Client: How does an antibody grip a helical surface where small hydrophobic side chains lie among charged and polar ones? My target is a DUF2732 domain-containing protein from Proteus.

The target sequence: MTFICQDFLYLIIRGLIMSKESDVTDLINAVREDERKSRAVFYAVRLHSLISKITSEQMERPEIVQLVEGEIENIEHQAQEWNYV

The starting antibody Fv: VH: QVQLVQSGAEVKKPGSSVKVSCKASGGSIGRLVIGWVRQAPGQGLEWVGSVQPQSGLANYARKFQGRVTITADKSSNIAYMELTSLRFEDTAVYYCARLKPTLLEGIPGGLTMEIDVWGQGTTVTVSS VL: QSALTQPPSASGSPGQSVTISCTGTYNNIGGYNPVSWYQQHAGKVPKLMIFEDSKRPSGVPDRFSGSKSGNTASLTVSGLQAEDEADYYCSSFLRGDFVIVFGGGTKLTVL

Predicted starting complex, target first:
Amino acid sequence: MTFICQDFLYLIIRGLIMSKESDVTDLINAVREDERKSRAVFYAVRLHSLISKITSEQMERPEIVQLVEGEIENIEHQAQEWNYV
Amino acid sequence: QVQLVQSGAEVKKPGSSVKVSCKASGGSIGRLVIGWVRQAPGQGLEWVGSVQPQSGLANYARKFQGRVTITADKSSNIAYMELTSLRFEDTAVYYCARLKPTLLEGIPGGLTMEIDVWGQGTTVTVSS
Amino acid sequence: QSALTQPPSASGSPGQSVTISCTGTYNNIGGYNPVSWYQQHAGKVPKLMIFEDSKRPSGVPDRFSGSKSGNTASLTVSGLQAEDEADYYCSSFLRGDFVIVFGGGTKLTVL
Repeated sequence: MTFICQDFLYLIIRGLIMSKESDVTDLINAVREDERKSRAVFYAVRLHSLISKITSEQMERPEIVQLVEGEIENIEHQAQEWNYV
Repeated sequence: QVQLVQSGAEVKKPGSSVKVSCKASGGSIGRLVIGWVRQAPGQGLEWVGSVQPQSGLANYARKFQGRVTITADKSSNIAYMELTSLRFEDTAVYYCARLKPTLLEGIPGGLTMEIDVWGQGTTVTVSS
Repeated sequence: QSALTQPPSASGSPGQSVTISCTGTYNNIGGYNPVSWYQQHAGKVPKLMIFEDSKRPSGVPDRFSGSKSGNTASLTVSGLQAEDEADYYCSSFLRGDFVIVFGGGTKLTVL
């Protein structure tokens, strides 16, 4: 969260120095791209970790379902925390 | 900016267990991947495992599967590593670490990680 | 019996270049597993020197460089200085197992 805010501040300052509408649009798009990349990384970590755990522990189907349902709940809870930060 | 501060040295007997703590400052651990690395005297670095504090999901190196438990408490901002059935060869410095994940462009499923922040280490000595 | 093979030692005189190798397999280096390098001075914690085969974190001098060809990664220290005397470890991330693997380490001595 703090990391994202620092990048956003840097990009805003750069846009003000340029003083052009097209430069401001490029700045906004760069922030959106950075946020998309951060979310993709976050979910990739979660999914790779989950797959590895299922495989290494040789889980049976009921255990896998419970694990995945728990992860779905965690992701939904994390989305709500995202809104408060 | 994140700093990892670990609990103090431990002396343990064979067959017992140890629980090392790792407190983060300068940021929440809730969105981090926290890993553990150990180093026996005069030896190299050895991966133990990791946890994602947000979900509690942990992954362990095969060597430690069944003896190690890695957990995190988001509210206190502390991660833990517990190693059971201690042996003399478990004598080592145990480091906690922050992992930085990255997706490699142009490589589907190209997740990589490296350690960018290390704790100061906790010496665990197993002796009789 | 490290997953990644490094020479146990390397040495050079001040001002020279030294290259430390890190050899693995397709599954842990050659098949899109970027390599990282860590420096550890005696009694100190490790420090990240190279990530993604050749990138340097901020604050790491450009005389440290990394490369990779096939299943072998290399760390080159040019303009060798006394403070470069340390142990150096390579590593990669195995996403199928969700683990980091390390090389056995190389003790670099500055003569």

Consultant: It has to cover the nonpolar surface while giving partners to any polar groups it takes out of water. At the start, heavy-chain CDR3 covers target Val41, Ala44 and Val45, heavy-chain CDR2 meets target Arg46 and Ser49, and light-chain CDR3 lies against target His48. Numbering is sequential along each chain. All structures and outcomes here come from a structural model, so they are plausible predictions that no measurement has confirmed.

Client: What happens with heavy-chain S55H + L103D + light-chain R95Q?

Consultant: A large predicted loss. Heavy-chain Leu103 originally covers target Ala40, Val41 and Ala44, light-chain Arg95 leans on target His48, and heavy-chain Ser55 makes only glancing contact. The mutant cannot be placed reliably. A carboxylate on that nonpolar patch is probably costly, but any of the substitutions could contribute.

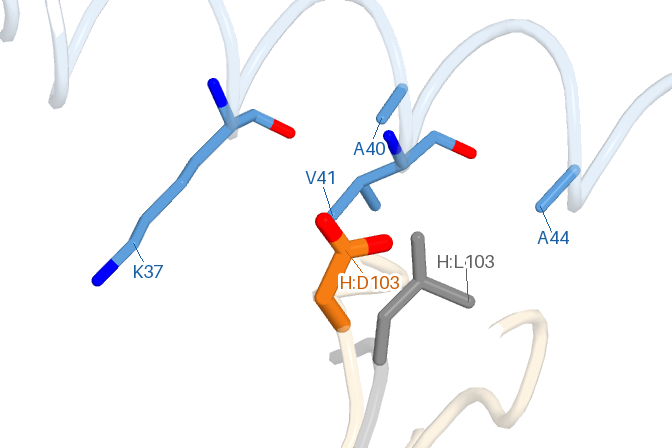
Heavy-chain L103D overlaid on the earlier pose, with the old side chain gray, the new one orange, and target Lys37, Ala40, Val41 and Ala44 blue. Only one of the repeated predictions is pictured each time, with dashes for its possible hydrogen bonds; the text goes by what most predictions agree on, which may be fewer bonds.

Client: And heavy-chain P101V + L103P + light-chain D97I?

Consultant: It underperforms badly in silico, and its pose is uncertain. Heavy-chain Pro101 normally rests on target Val41 and Val45, while light-chain Asp97 makes a backbone hydrogen bond to target Ser52. Removing one proline and adding another may reshape the loop covering the valines.

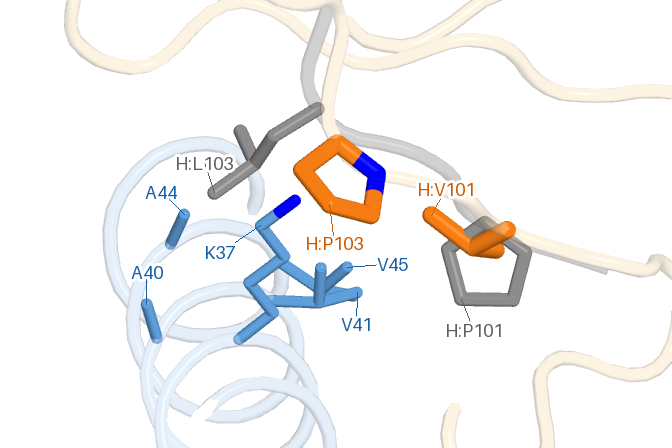
Heavy-chain L103P + P101V with target Lys37, Ala40, Val41, Ala44 and Val45.

Client: What about heavy-chain G109A + light-chain F98D?

Consultant: That is predicted to be damaging. Heavy-chain Gly109 only grazes target His48, whereas light-chain Phe98 sits against target Val45, His48 and Ser49. Trading that ring for a charge is the likelier cause, though there is no dependable pose to check.

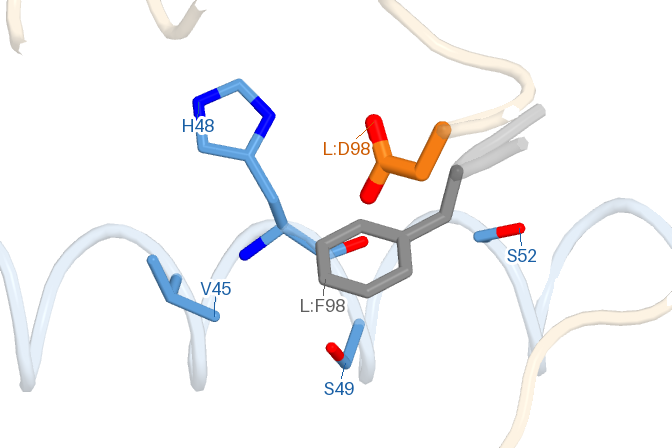
Light-chain F98D with target Val45, His48, Ser49 and Ser52.

Client: And light-chain F98L alone?

Consultant: It is far inferior by the score, with no trustworthy placement. Leucine is still hydrophobic, so I infer that the surface around target His48 needs the size or flat face of phenylalanine.

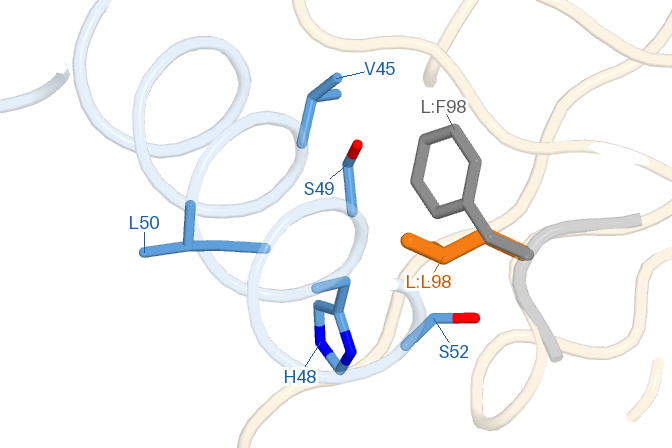
Light-chain F98L overlaid on the earlier pose, with target Val45, His48, Ser49, Leu50 and Ser52.

Client: How does light-chain R95F fare?

Consultant: It is predicted to be tolerated, without gain. The ring rests on target His48 as arginine does, suggesting that the charge is dispensable. Heavy-chain Leu103 loses contact with target Ala44, and the starting design remains the current lead.

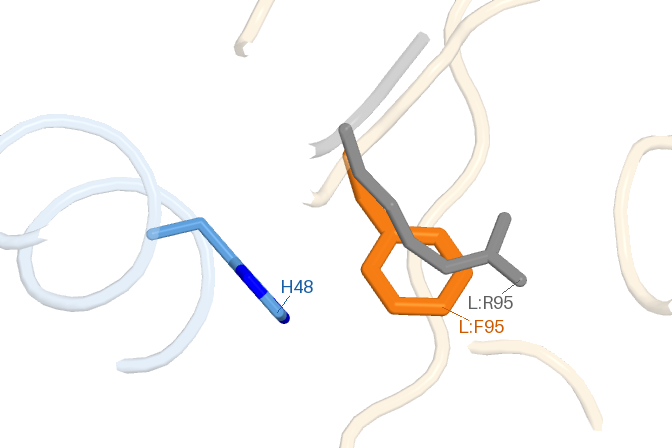
Light-chain R95F with target His48.

Client: What about heavy-chain A58L + P101D + light-chain F98Y?

Consultant: This is computed to be strongly unfavorable, and the new contacts are unresolved. Heavy-chain Ala58 originally makes a backbone hydrogen bond to target Lys53. Aspartate would bring charge to the target valines, and tyrosine adds a hydroxyl at a sensitive position, but their effects cannot be separated.

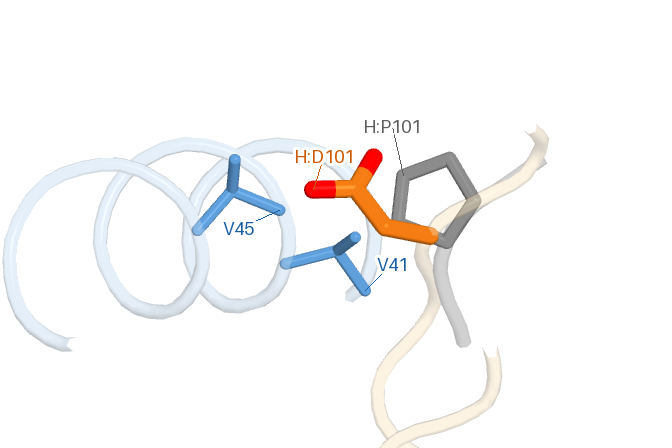
Heavy-chain P101D overlaid on the earlier pose, with target Val41 and Val45.

Client: And heavy-chain E105K + light-chain G96N + D97E?

Consultant: It ties by the score and is not kept. The salt bridge from heavy-chain Glu105 to target Lys37 disappears. Light-chain Asn96 adds a backbone hydrogen bond to target Ser52, and light-chain Glu97 retains the existing one. Either the bridge matters little or the new bond compensates.

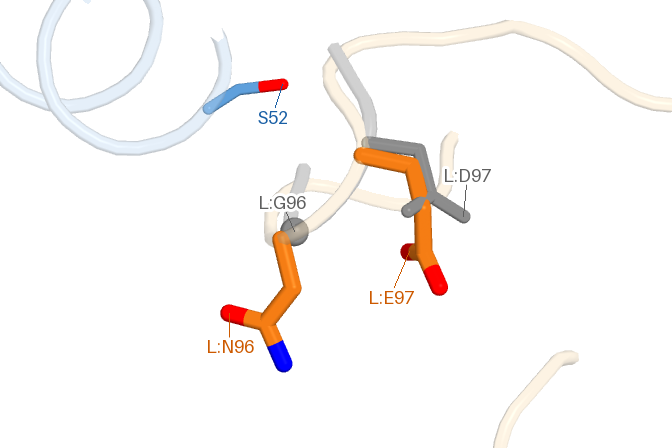
Light-chain D97E + G96N with target Ser52.

Client: What does heavy-chain S55D do?

Consultant: It brings a predicted gain and becomes the current lead. Where serine merely brushes the target, aspartate forms a salt bridge with target Arg46, apparently outweighing repulsion from nearby target Glu71. Heavy-chain Arg31 also picks up target Phe42 and Gln78, and heavy-chain Leu57 reaches the arginine. In exchange, heavy-chain Gln52 leaves target Val45, and heavy-chain Ala58 loses its backbone bond.

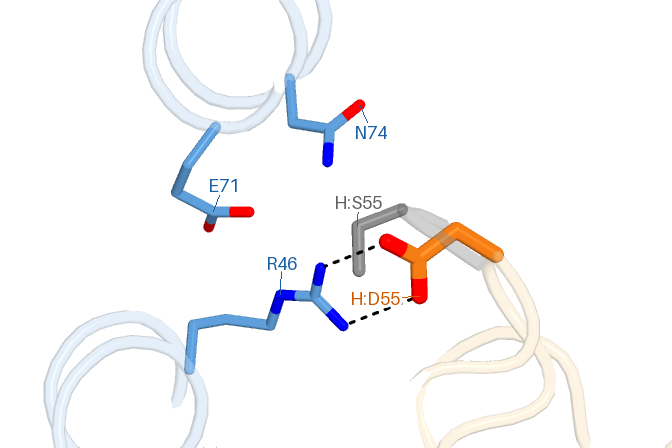
Heavy-chain S55D with target Arg46, Glu71 and Asn74.

Client: And heavy-chain L111Y?

Consultant: It is neutral in silico, so the current lead stands. This CDR3 leucine touches target Val45 and His48. Tyrosine extends to target Val41 and Ala44 and hydrogen-bonds to the histidine. However, heavy-chain Arg31, Pro101 and Leu103 each lose some packing, which may cancel the benefit.

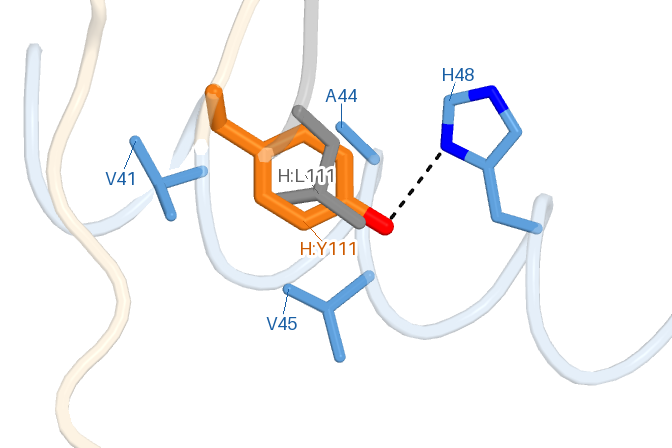
Heavy-chain L111Y with target Val41, Ala44, Val45 and His48.

Client: What about heavy-chain L103Y + L111Y + light-chain D97A?

Consultant: This mutant outperforms the current lead in silico, and all three substitutions carry forward. Heavy-chain Tyr111 makes the contacts just described. Heavy-chain Tyr103 keeps target Val41 but exchanges the two alanines for target Lys37, which regains its salt bridge with heavy-chain Glu105. Light-chain Ala97 preserves the backbone bond to target Ser52. Since heavy-chain L111Y alone is neutral, the gain seems to need at least one companion.

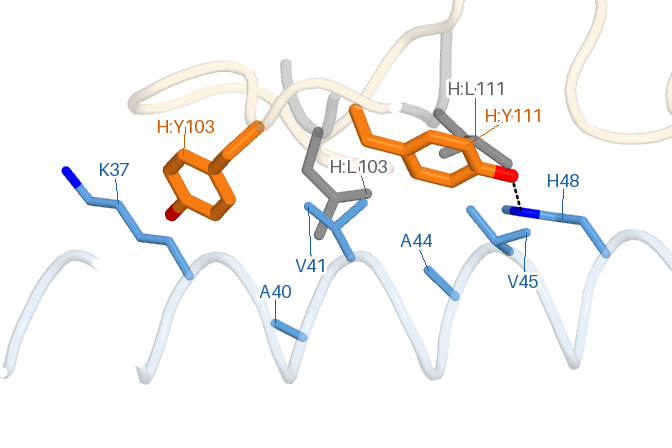
Heavy-chain L111Y + L103Y with target Lys37, Ala40, Val41, Ala44, Val45 and His48.

Client: How does heavy-chain Y111F compare?

Consultant: It is a predicted loss. Without the hydroxyl, the hydrogen bond to target His48 and the contact with target Val41 both go, although heavy-chain Pro101 and Tyr103 gain packing. An aromatic ring here seems to need its polar tip.

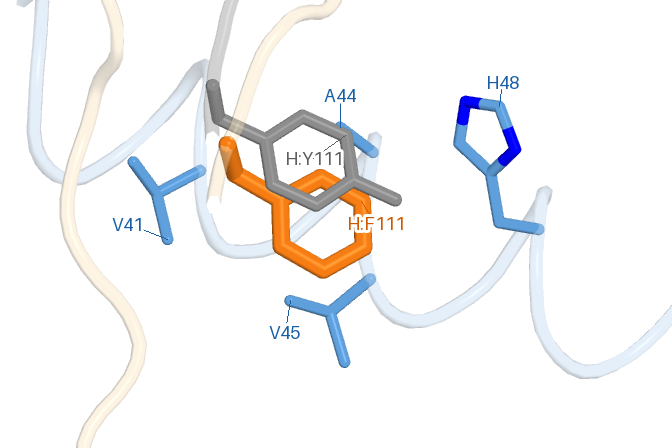
Heavy-chain Y111F with target Val41, Ala44, Val45 and His48.

Client: And heavy-chain V33I + light-chain G96T?

Consultant: The pair is predicted to be advantageous and joins the current lead. Before and after, heavy-chain position 33 in CDR1 only skims target Val45, as light-chain position 96 does target His48, Ile51 and Ser52. Heavy-chain Asn59 gains a hydrogen bond to target Ser52, while heavy-chain Leu57 leaves target Lys53. The direct contacts do not explain the gain.

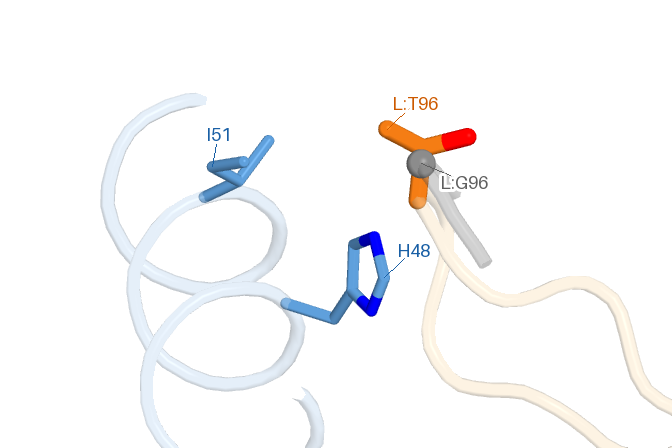
Light-chain G96T with target His48 and Ile51.

Client: What about heavy-chain T102S + E114S?

Consultant: No real change is predicted, and neither is kept. Both original CDR3 residues lack lasting target contact, and heavy-chain Ser102 only grazes target Val41.

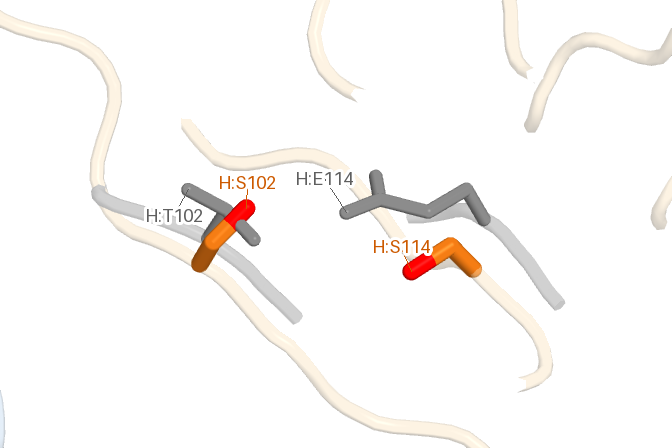
Heavy-chain T102S + E114S, with no target residue near enough to draw.

Client: And heavy-chain T102S + G109R + E114S?

Consultant: It is level by the score and is not adopted. None of these positions engages the target steadily, before or after, which probably explains why even arginine fits. Heavy-chain Leu57 recovers target Lys53 without evident benefit.

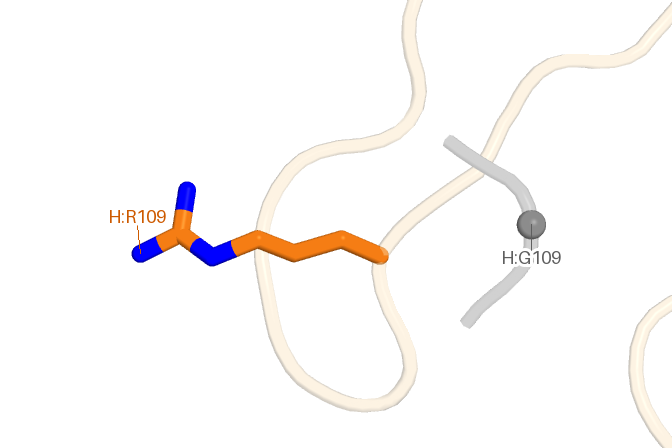
Heavy-chain G109R, with the old binder overlaid on the new pose and no target residue near enough to draw.

Client: How does heavy-chain Q54S + D55F + L57Y fare?

Consultant: It underperforms in silico. In heavy-chain CDR2, Ser54 loses the hydrogen bond to target Gln78, and Phe55 replaces the salt bridge with packing against target Phe42, Arg46, Asn74 and Gln78. Heavy-chain Tyr57 keeps target Leu50 and bonds to target Glu71, but leaves target Arg46 and Ser49. The added rings apparently cannot repay the lost polar pairings.

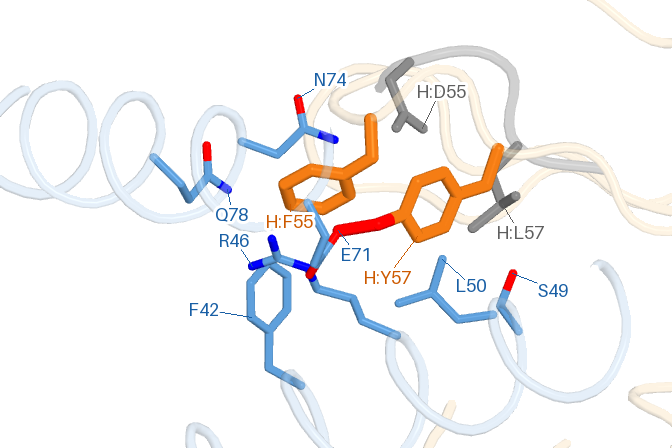
Heavy-chain L57Y + D55F with target Phe42, Arg46, Ser49, Leu50, Glu71, Asn74 and Gln78.

Client: What about heavy-chain Q52F + Y111L + light-chain R95P?

Consultant: That is computed to be unfavorable. Heavy-chain Phe52 offers packing in place of hydrogen bonds to target Arg46 and Ser49. Heavy-chain Leu111 covers less surface and cannot bond to target His48, which light-chain Pro95 still touches. Heavy-chain Asn59 and Tyr103 also lose contacts. Lost hydrogen bonding is a plausible cause, though no substitution is isolated.

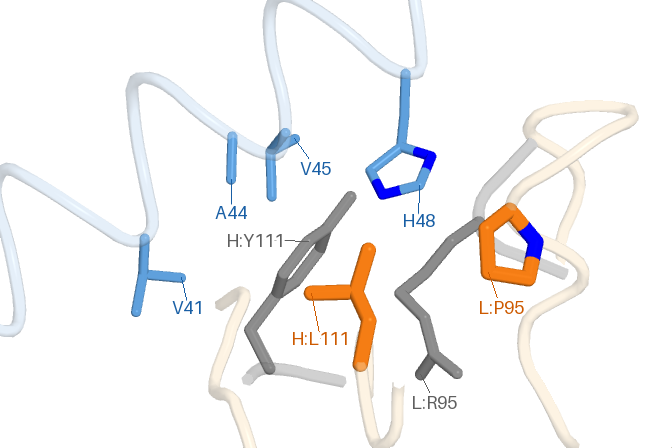
Heavy-chain Y111L + light-chain R95P with target Val41, Ala44, Val45 and His48.

Client: And heavy-chain T112N?

Consultant: It is predicted to be tolerated but adds nothing, so it is not kept. Neither side chain at this CDR3 position stays in touch with the target.

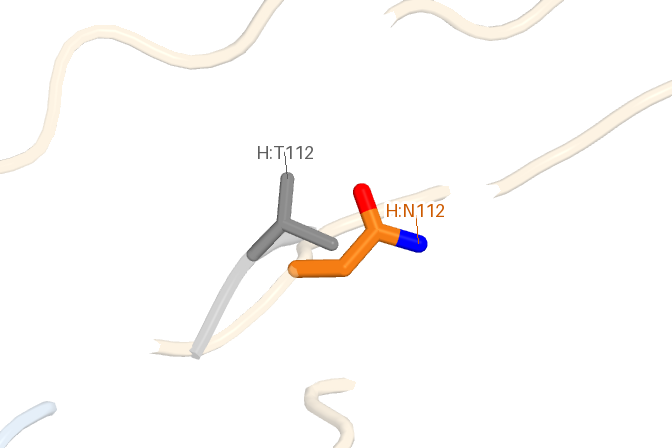
Heavy-chain T112N, with no target residue near enough to draw.

Client: Which design is best overall?

Consultant: The one with heavy-chain V33I + S55D + L103Y + L111Y + light-chain G96T + D97A. It is far superior to the start by the score, with moderate confidence in its modelled interface.

Its sequence: VH: QVQLVQSGAEVKKPGSSVKVSCKASGGSIGRLIIGWVRQAPGQGLEWVGSVQPQDGLANYARKFQGRVTITADKSSNIAYMELTSLRFEDTAVYYCARLKPTYLEGIPGGYTMEIDVWGQGTTVTVSS VL: QSALTQPPSASGSPGQSVTISCTGTYNNIGGYNPVSWYQQHAGKVPKLMIFEDSKRPSGVPDRFSGSKSGNTASLTVSGLQAEDEADYYCSSFLRTAFVIVFGGGTKLTVL

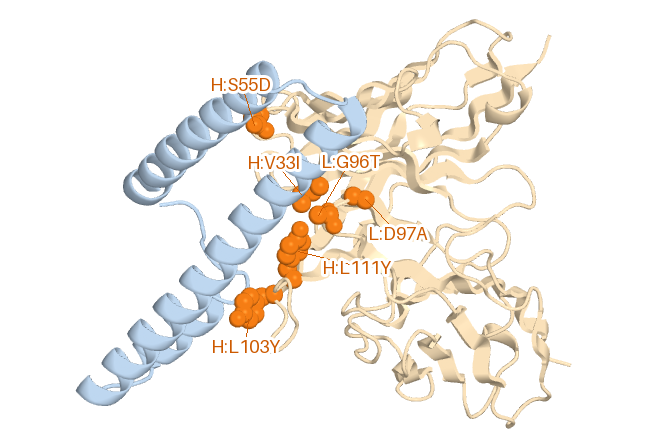
The whole final complex, with the target pale blue, the binder pale orange and side chains that differ from the start as orange spheres.

Client: So what does this target want from a binder?

Consultant: The predictions favor uncharged rings over target Val41, Val45 and His48: light-chain Phe98 and heavy-chain Pro101, Tyr103 and Tyr111, the last hydrogen-bonding to the histidine. Around target Arg46, Ser49 and Gln78, they favor polar partners, namely an acid at heavy-chain position 55 and the amides of heavy-chain Gln52, Gln54 and Asn59, with heavy-chain Leu57 packed alongside. Light-chain position 97 bonds through its backbone and accepts several side chains.

They argue against replacing light-chain Phe98 with leucine. Less directly, since those substitutions come in groups, they also disfavor acids facing the nonpolar patch, moving the heavy-chain CDR3 proline, and trading the polar network of heavy-chain CDR2 for aromatic bulk.